A leucine sits among charged and polar neighbours on the β-strands of the target, a ribosomal subunit interface protein from Pseudomonadota. The binder is a 125-residue nanobody, numbered sequentially rather than by an antibody scheme. No design has been made or assayed, and all structures and outcomes are computed.

Target: MQIQFNTDESVDGREALGRHAEEVVQRVLGRFSDEVTRVEIHLSDVNGQKVGENDKRCLMEARVAGRQPVAVTDQANTLHQAIDGAAQKLKRSLDSTLGKLGEHKRTPPIPSSDDES

Starting nanobody: EVQLVESGGGLVQAGGSLRLFCAASGFTGIPPRMAWLRQAPGKRREWVAYIIDDGRTSYADSVRDRFTISRDNAKNTVSLQMNSLKPEDTAIYFCAAVESDDFVVNFDPDNFDHWGQGTQVTVSS

Folding the sequences together gives this model.
């Protein structure tokens, strides 16, 4: 599972946040590593649309083998909270989209042979 | 109460362009997350693009450099500019919205709170 981390210009502490985001994704989403090929993480400091609290946003997009991507967002008072919230939302969404695959990590679903010809 | 109304579909030749519109009404404010999905004959519904309330967008790989999603917050509309259309883009295009704080872009219809009726796009060669 590849993890890509991106921030916009408004975000400080990029390298430390990147390491933290990777650790959170590995811990929270590691059980999907056979199905999820890539997780893209985008952090931003939102100040143009909402005034006041909860101005930190994290978007996570998971690319799932053989399926369409799953994307979530979370907003919070801190980037660490936004990252954790987005990871938990993404976990719940992957559980719903993939069904019982977390229970069947040893034998991931194999697509039928329709694409071979 | 909540309504999504698509328009702008039609017949176009391959290589042509169309612009779809989705008018949202009945929301108490600007919907935080909106998406376009499509369903080709005999296939599952697939997402095409999404846009969130801060303007961030994402696209399916099959349309990435051909389609552009945008929104007009003053009118509560979302549009999809479709360029370089191919016969494989032929489908019913649906506008969908999520009111909850859980935004999920996938093919599961239960993850979207509201759907439009769809607008047909047909691309002939």
């Amino acid at each position: 599972m590849q993890i890509q981390f991106n921030t916009d210009e408004s975000v400080d502490g990029r390298e430390a946040l990147g390491r933290h985001a990777e650790e959170v994704v590995q811990r929270v989403l590691g059980r999907f590593s056979d199905e999820v090929t890539r997780v893209e993480i985008h952090l931003s400091d939102v100040n143009g649309q909402k005034v006041g609290e909860n101005d930190k946003r994290c978007l996570m997009e998971a690319r799932v083998a053989g399926r369409q991507p799953v994307a979530v967002t979370d907003q919070a008072n801190t980037l660490h909270q936004a990252i954790d919230g987005a990871a938990q939302k993404l976990k719940r969404s992957l559980d719903s989209t993939l069904g019982k695959l977390g229970e069947h990590k040893r034998t991931p679903p194999i697509p039928s042979s329709d694409d071979e010809s | 109460e909540v309504q999504l109304v698509e328009s702008g579909g039609g017949l176009v030749q391959a290589g042509g362009s169309l612009r779809l519109f989705c008018a949202a009404s009945g929301f108490t404010g600007i919907p935080p997350r909106m998406a376009w999905l499509r369903q080709a004959p005999g296939k599952r519904r697939e997402w095409v693009a999404y846009i969130i309330d801060d303007g961030r967008t994402s696209y399916a790989d099959s349309v990435r450099d051909r389609f552009t999603i945008s929104r007009d917050n003053a009118k509560n509309t979302v549009s999809l500019q479709m360029n370089s259309l191919k016969p494989e883009d032929t489908a019913i295009y649906f506008c969908a919205a999520v009111e909850s704080d859980d935004f999920v872009v996938n093919f599961d219809p239960d993850n979207f709170d509201h759907w439009g009726q769809g607008t047909q796009v047909t691309v002939s060669s």

## Round 1: D53L

The substitution D53L replaces an aspartate in CDR2 of the starting design, which has no reliably modelled contacts. Predicted binding to the target drops. The variant's placement is also uncertain, so contacts cannot explain the loss, and Asp53 stays.

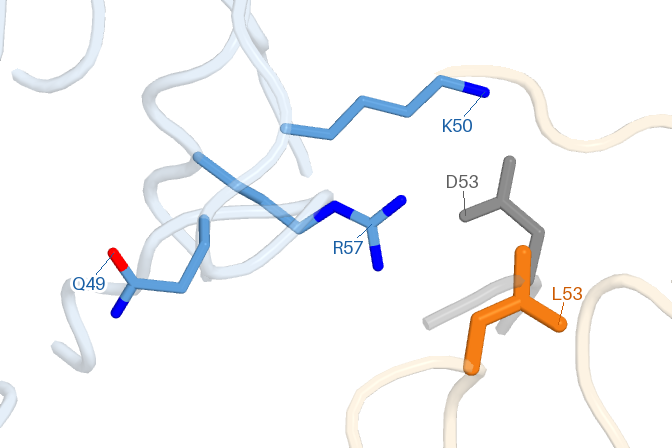
D53L is shown with target Gln49, Lys50 and Arg57, with the old side chain in gray, the new one in orange and target residues in blue. In every panel, a dashed line is a polar contact in that particular model; a bond that most other predictions lack is treated as absent in the text.

## Round 2: D53W, D101Q, N106F, F107E

This round combines D53W in CDR2 with D101Q, N106F and F107E in CDR3, all at positions without defined partners. Grafting them onto the starting design loosens its predicted grip. No dependable binding mode emerges, and the four are discarded with none individually to blame.

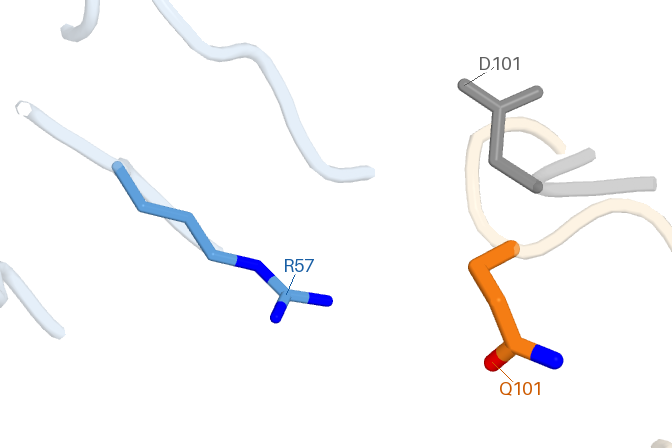
D101Q is shown near target Arg57, with the old binder laid onto the new pose.

## Round 3: R56Y

R56Y replaces a CDR2 arginine, likewise without assignable contacts. Upon this substitution, the complex is predicted to form more readily, and the variant becomes the running best. The nanobody now has a defined pose, with Tyr56 hydrogen-bonding to target Glu40 and resting against target His42 and Leu59. Tyrosine probably suits this mixed patch because its ring covers nonpolar surface while its hydroxyl can reach a carboxylate.

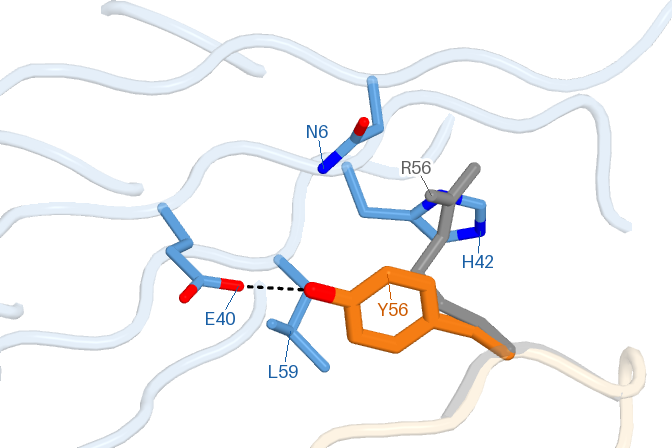
R56Y is shown with target Glu40, His42 and Leu59, with the old binder laid onto the new pose.

## Round 4: D101E

D101E lengthens binder Asp101, which grazes target Thr73 and Gln75. The variant is expected to bind about as strongly as before and is not kept. Glutamate only brushes Thr73, so the extra reach apparently finds nothing useful.

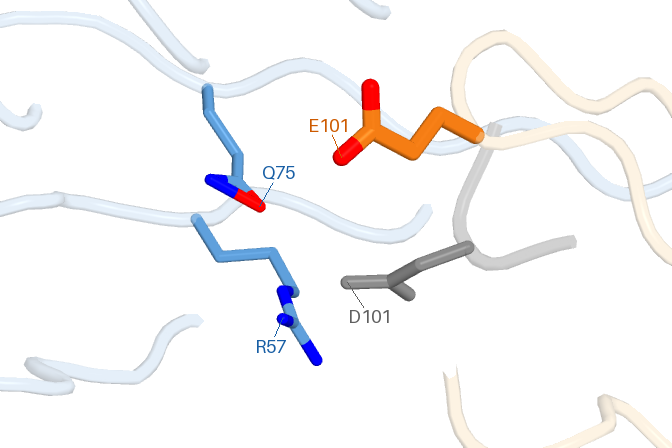
D101E is shown with target Arg57 and Gln75.

## Round 5: D101P

D101P puts a rigid, uncharged residue in place of the same lightly engaged aspartate. It appears inconsequential for predicted binding, and Asp101 stays. The proline's backbone hydrogen-bonds to target Thr73, and binder Tyr50 meets target Leu59. The charge at 101 seems dispensable here.

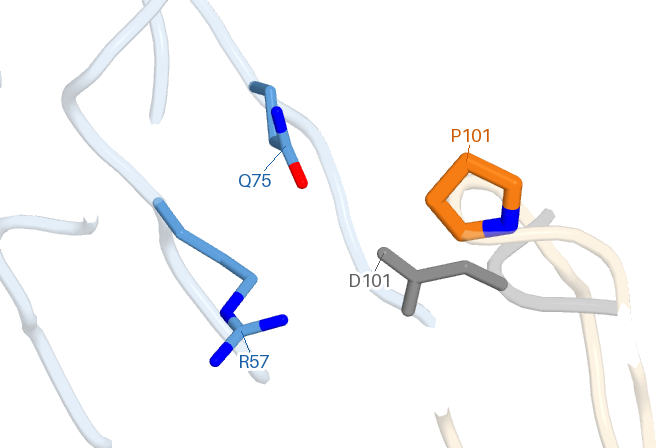
D101P is shown with target Arg57 and Gln75.

## Round 6: V104T

V104T swaps a methyl for a hydroxyl on binder Val104, which skims target Ala71 and Val72. Modelled binding holds steady, and the substitution is set aside. Threonine, similar to valine in shape, settles against Val72, and binder Tyr50 again meets target Leu59 without evident benefit.

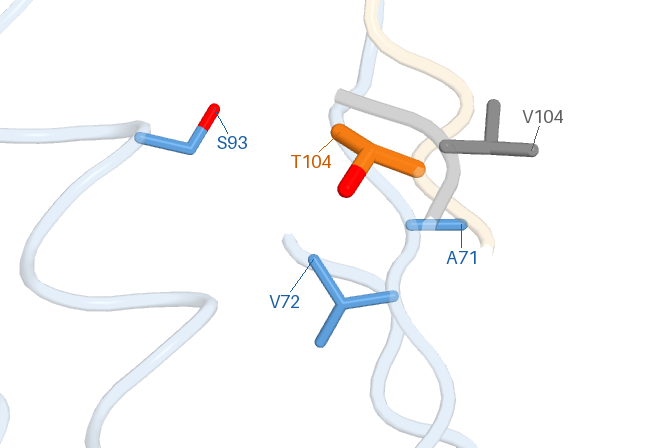
V104T is shown with target Ala71, Val72 and Ser93.

## Round 7: T57A

T57A trims a CDR2 threonine that has no persistent target contact. Adding it to the running best improves the predicted grip, and it is carried forward. Ala57 also lacks a partner, though binder Tyr50 gains contact with target Leu59. That contact brings no advantage in rounds 5 and 6, so the cause is unclear and may lie in loop conformation.

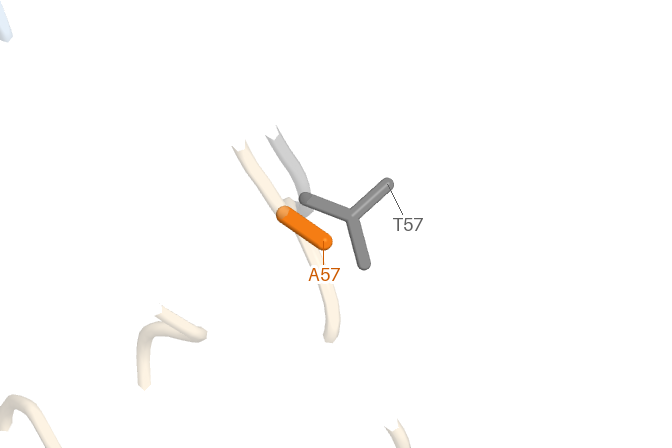
T57A is shown with no target residue close enough to draw.

## Round 8: V104L

V104L enlarges binder Val104, now in glancing contact with target Val70, Ala71, Val72 and Ser93. The modelled complex forms about as readily, and valine stays. Leucine touches the same residues just as lightly, while binder Asp102 loses a salt bridge to target Lys89. There seems to be no pocket for the added bulk to fill.

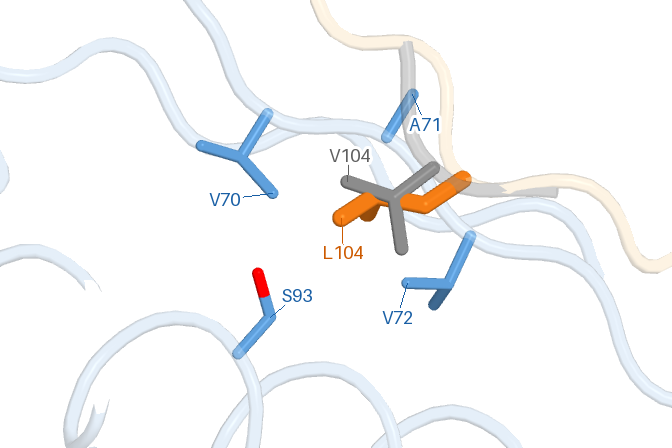
V104L is shown with target Val70, Ala71, Val72 and Ser93.

## Round 9: Y56S

Y56S removes the ring of binder Tyr56, which bonds to target Glu40 and lies on target His42 and Leu59. Following this substitution, the nanobody is predicted to bind far more weakly, so tyrosine stays. The defined pose is lost. Serine retains a hydroxyl but presumably can neither reach the glutamate nor cover its neighbours.

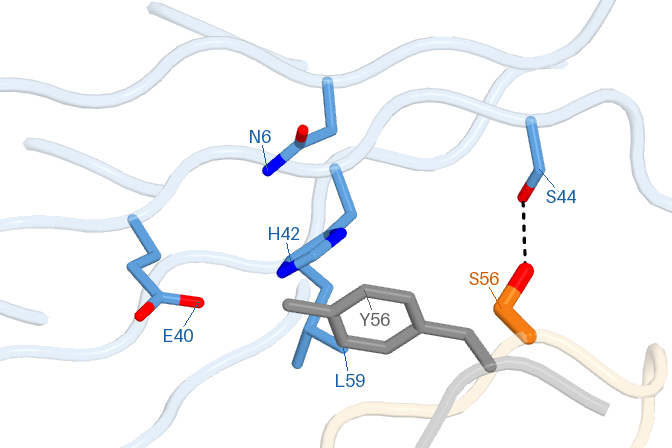
Y56S is shown with target Asn6, Glu40, His42, Ser44 and Leu59.

## Round 10: D54T, Y56K, D101I, V104E

D54T, Y56K, D101I and V104E arrive together. Binder Asp54 hydrogen-bonds to target His42 and pairs with target Arg57, though it lies near the target's like-charged Asp8. Binder Tyr56 holds its usual patch, Asp101 makes a backbone hydrogen bond to target Thr73, and Val104 skims the target around Val72.

The set appears severely detrimental to predicted binding and is dropped. The nanobody can no longer be placed reliably. Round 9 suggests that losing tyrosine could suffice, but the effects are not separated.

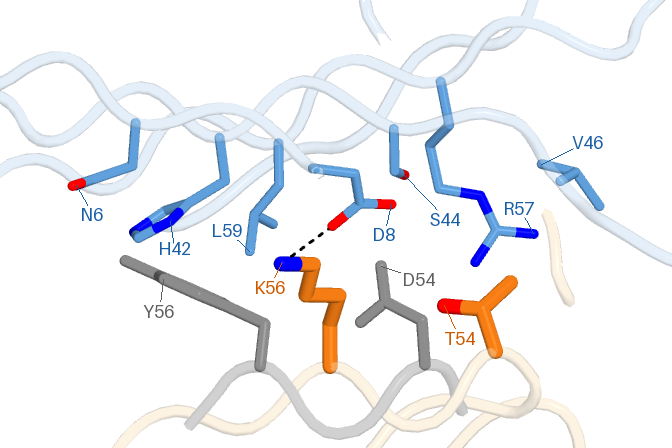
Y56K and D54T are shown with target residues including Asp8, His42, Arg57 and Leu59.

## Round 11: R33L

R33L replaces a CDR1 arginine that just reaches target Thr73. Predicted binding rises sharply, and the variant becomes the running best. Leu33 has no lasting target contact, but binder Trp47 now meets target Gln68 and binder Phe103 lies against target Ala71 and Val72, while binder Tyr50 leaves target Leu59. Removing a long, charged side chain may let neighbouring residues seat more closely.

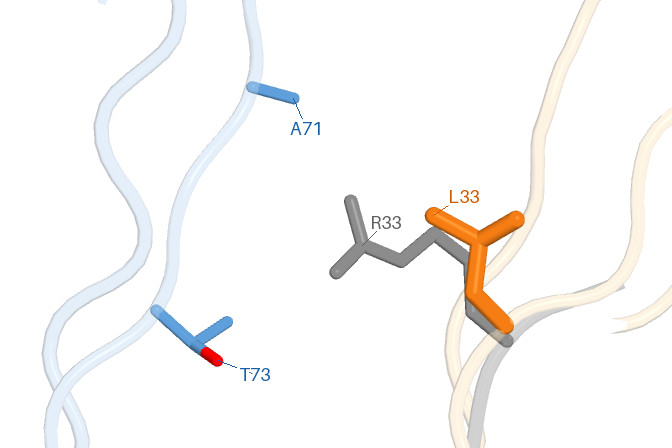
R33L is shown with target Ala71 and Thr73.

## Round 12: D101E

D101E returns with binder Asp101 now forming a salt bridge to target Lys50, a backbone hydrogen bond to target Thr73 and a hydrogen bond to target Gln75. The variant is expected to bind about as strongly as before and is not kept. Both hydrogen bonds survive, while the salt bridge disappears, as does one between binder Asp61 and target Arg38. These ion pairs probably contribute little.

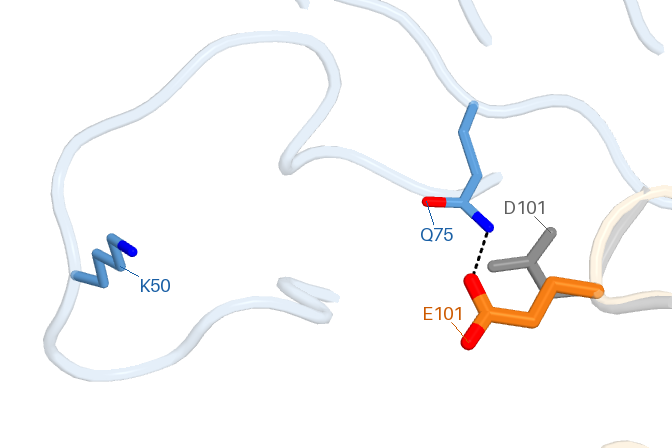
D101E is shown with target Lys50 and Gln75.

## Round 13: I52L

I52L moves the branch point of binder Ile52, which leans on target Leu59. The substitution loosens the modelled grip, and isoleucine stays. Leucine still meets Leu59, but binder Trp47 and Phe107 lose their packing with target Gln68, as does binder Phe103 with target Val72. The altered shape may shift how the whole nanobody sits.

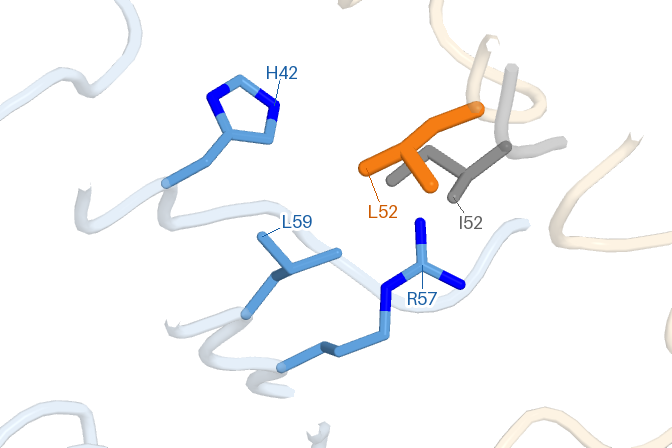
I52L is shown with target His42, Arg57 and Leu59.

## Round 14: V105I

V105I extends binder Val105, whose backbone hydrogen-bonds to that of target Ala71. The complex is predicted to form about as readily, and valine stays. Isoleucine keeps the bond and adds packing against Ala71, suggesting that the main chain matters more here than an extra carbon.

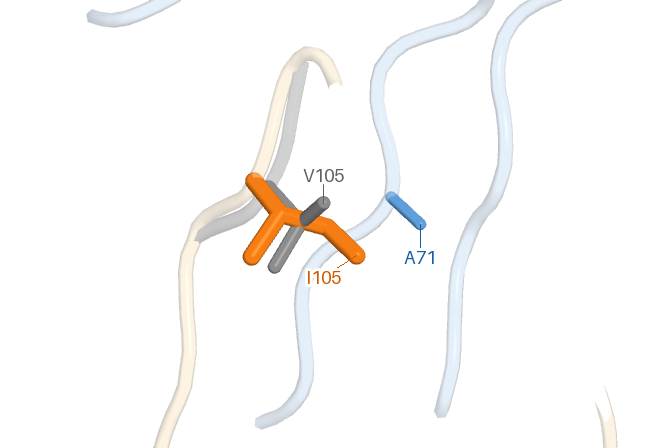
V105I is shown with target Ala71.

## Round 15: L33M, E99D, V104T, P109K

L33M in CDR1 accompanies E99D, V104T and P109K in CDR3. Of the old residues, only Val104 has a steady partner, target Val72. Together the substitutions appear beneficial to predicted binding, and all are kept.

Met33 and Asp99 have no steady partners, Thr104 retains the Val72 contact, and Lys109 grazes target Ser96, Thr97 and Asp115. Binder Tyr56 regains contact with target Leu59, binder Asn106 meets target Val70, and binder Phe107 pairs its backbone with that of target Pro69. CDR3 may be better seated, but no single substitution can be credited.

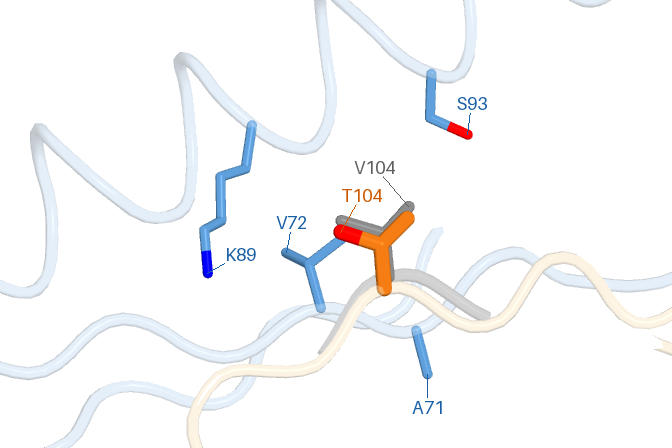
V104T is shown with target Ala71, Val72, Lys89 and Ser93, with the old binder laid onto the new pose.

## The resulting design

The best design overall comes from round 15. It carries R33M, R56Y, T57A, E99D, V104T and P109K, and is predicted to bind far better than the start.

Final nanobody: EVQLVESGGGLVQAGGSLRLFCAASGFTGIPPMMAWLRQAPGKRREWVAYIIDDGYASYADSVRDRFTISRDNAKNTVSLQMNSLKPEDTAIYFCAAVDSDDFTVNFDKDNFDHWGQGTQVTVSS

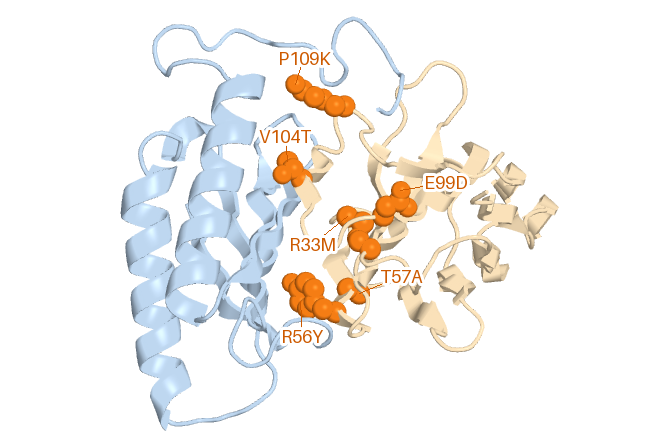
The final complex shows the target in pale blue and the binder in pale orange, with side chains that differ from the start as orange spheres.

The predictions favor a binder that covers the target's Leu59 patch with CDR2 and pairs CDR3 along a target strand. In CDR2, they favor tyrosine at 56, against target Glu40, His42 and Leu59, and β-branched isoleucine at 52. Polar contacts surround these: binder Asp53 with target Arg57, Asp54 with target His42, and Tyr50 and Ser58 with target Glu61.

In CDR3, Phe103, Val105 and Phe107 form backbone hydrogen bonds with target Thr73, Ala71 and Pro69, respectively. The two phenylalanines and framework Trp47 add aromatic packing. Binder positions 101, 104 and 105 tolerate the single substitutions tried, while a nonpolar residue at 33 and alanine at 57 seem to help indirectly. The predictions disfavor arginine at 33, leucine at 52 or 53 and, above all, loss of the tyrosine at 56.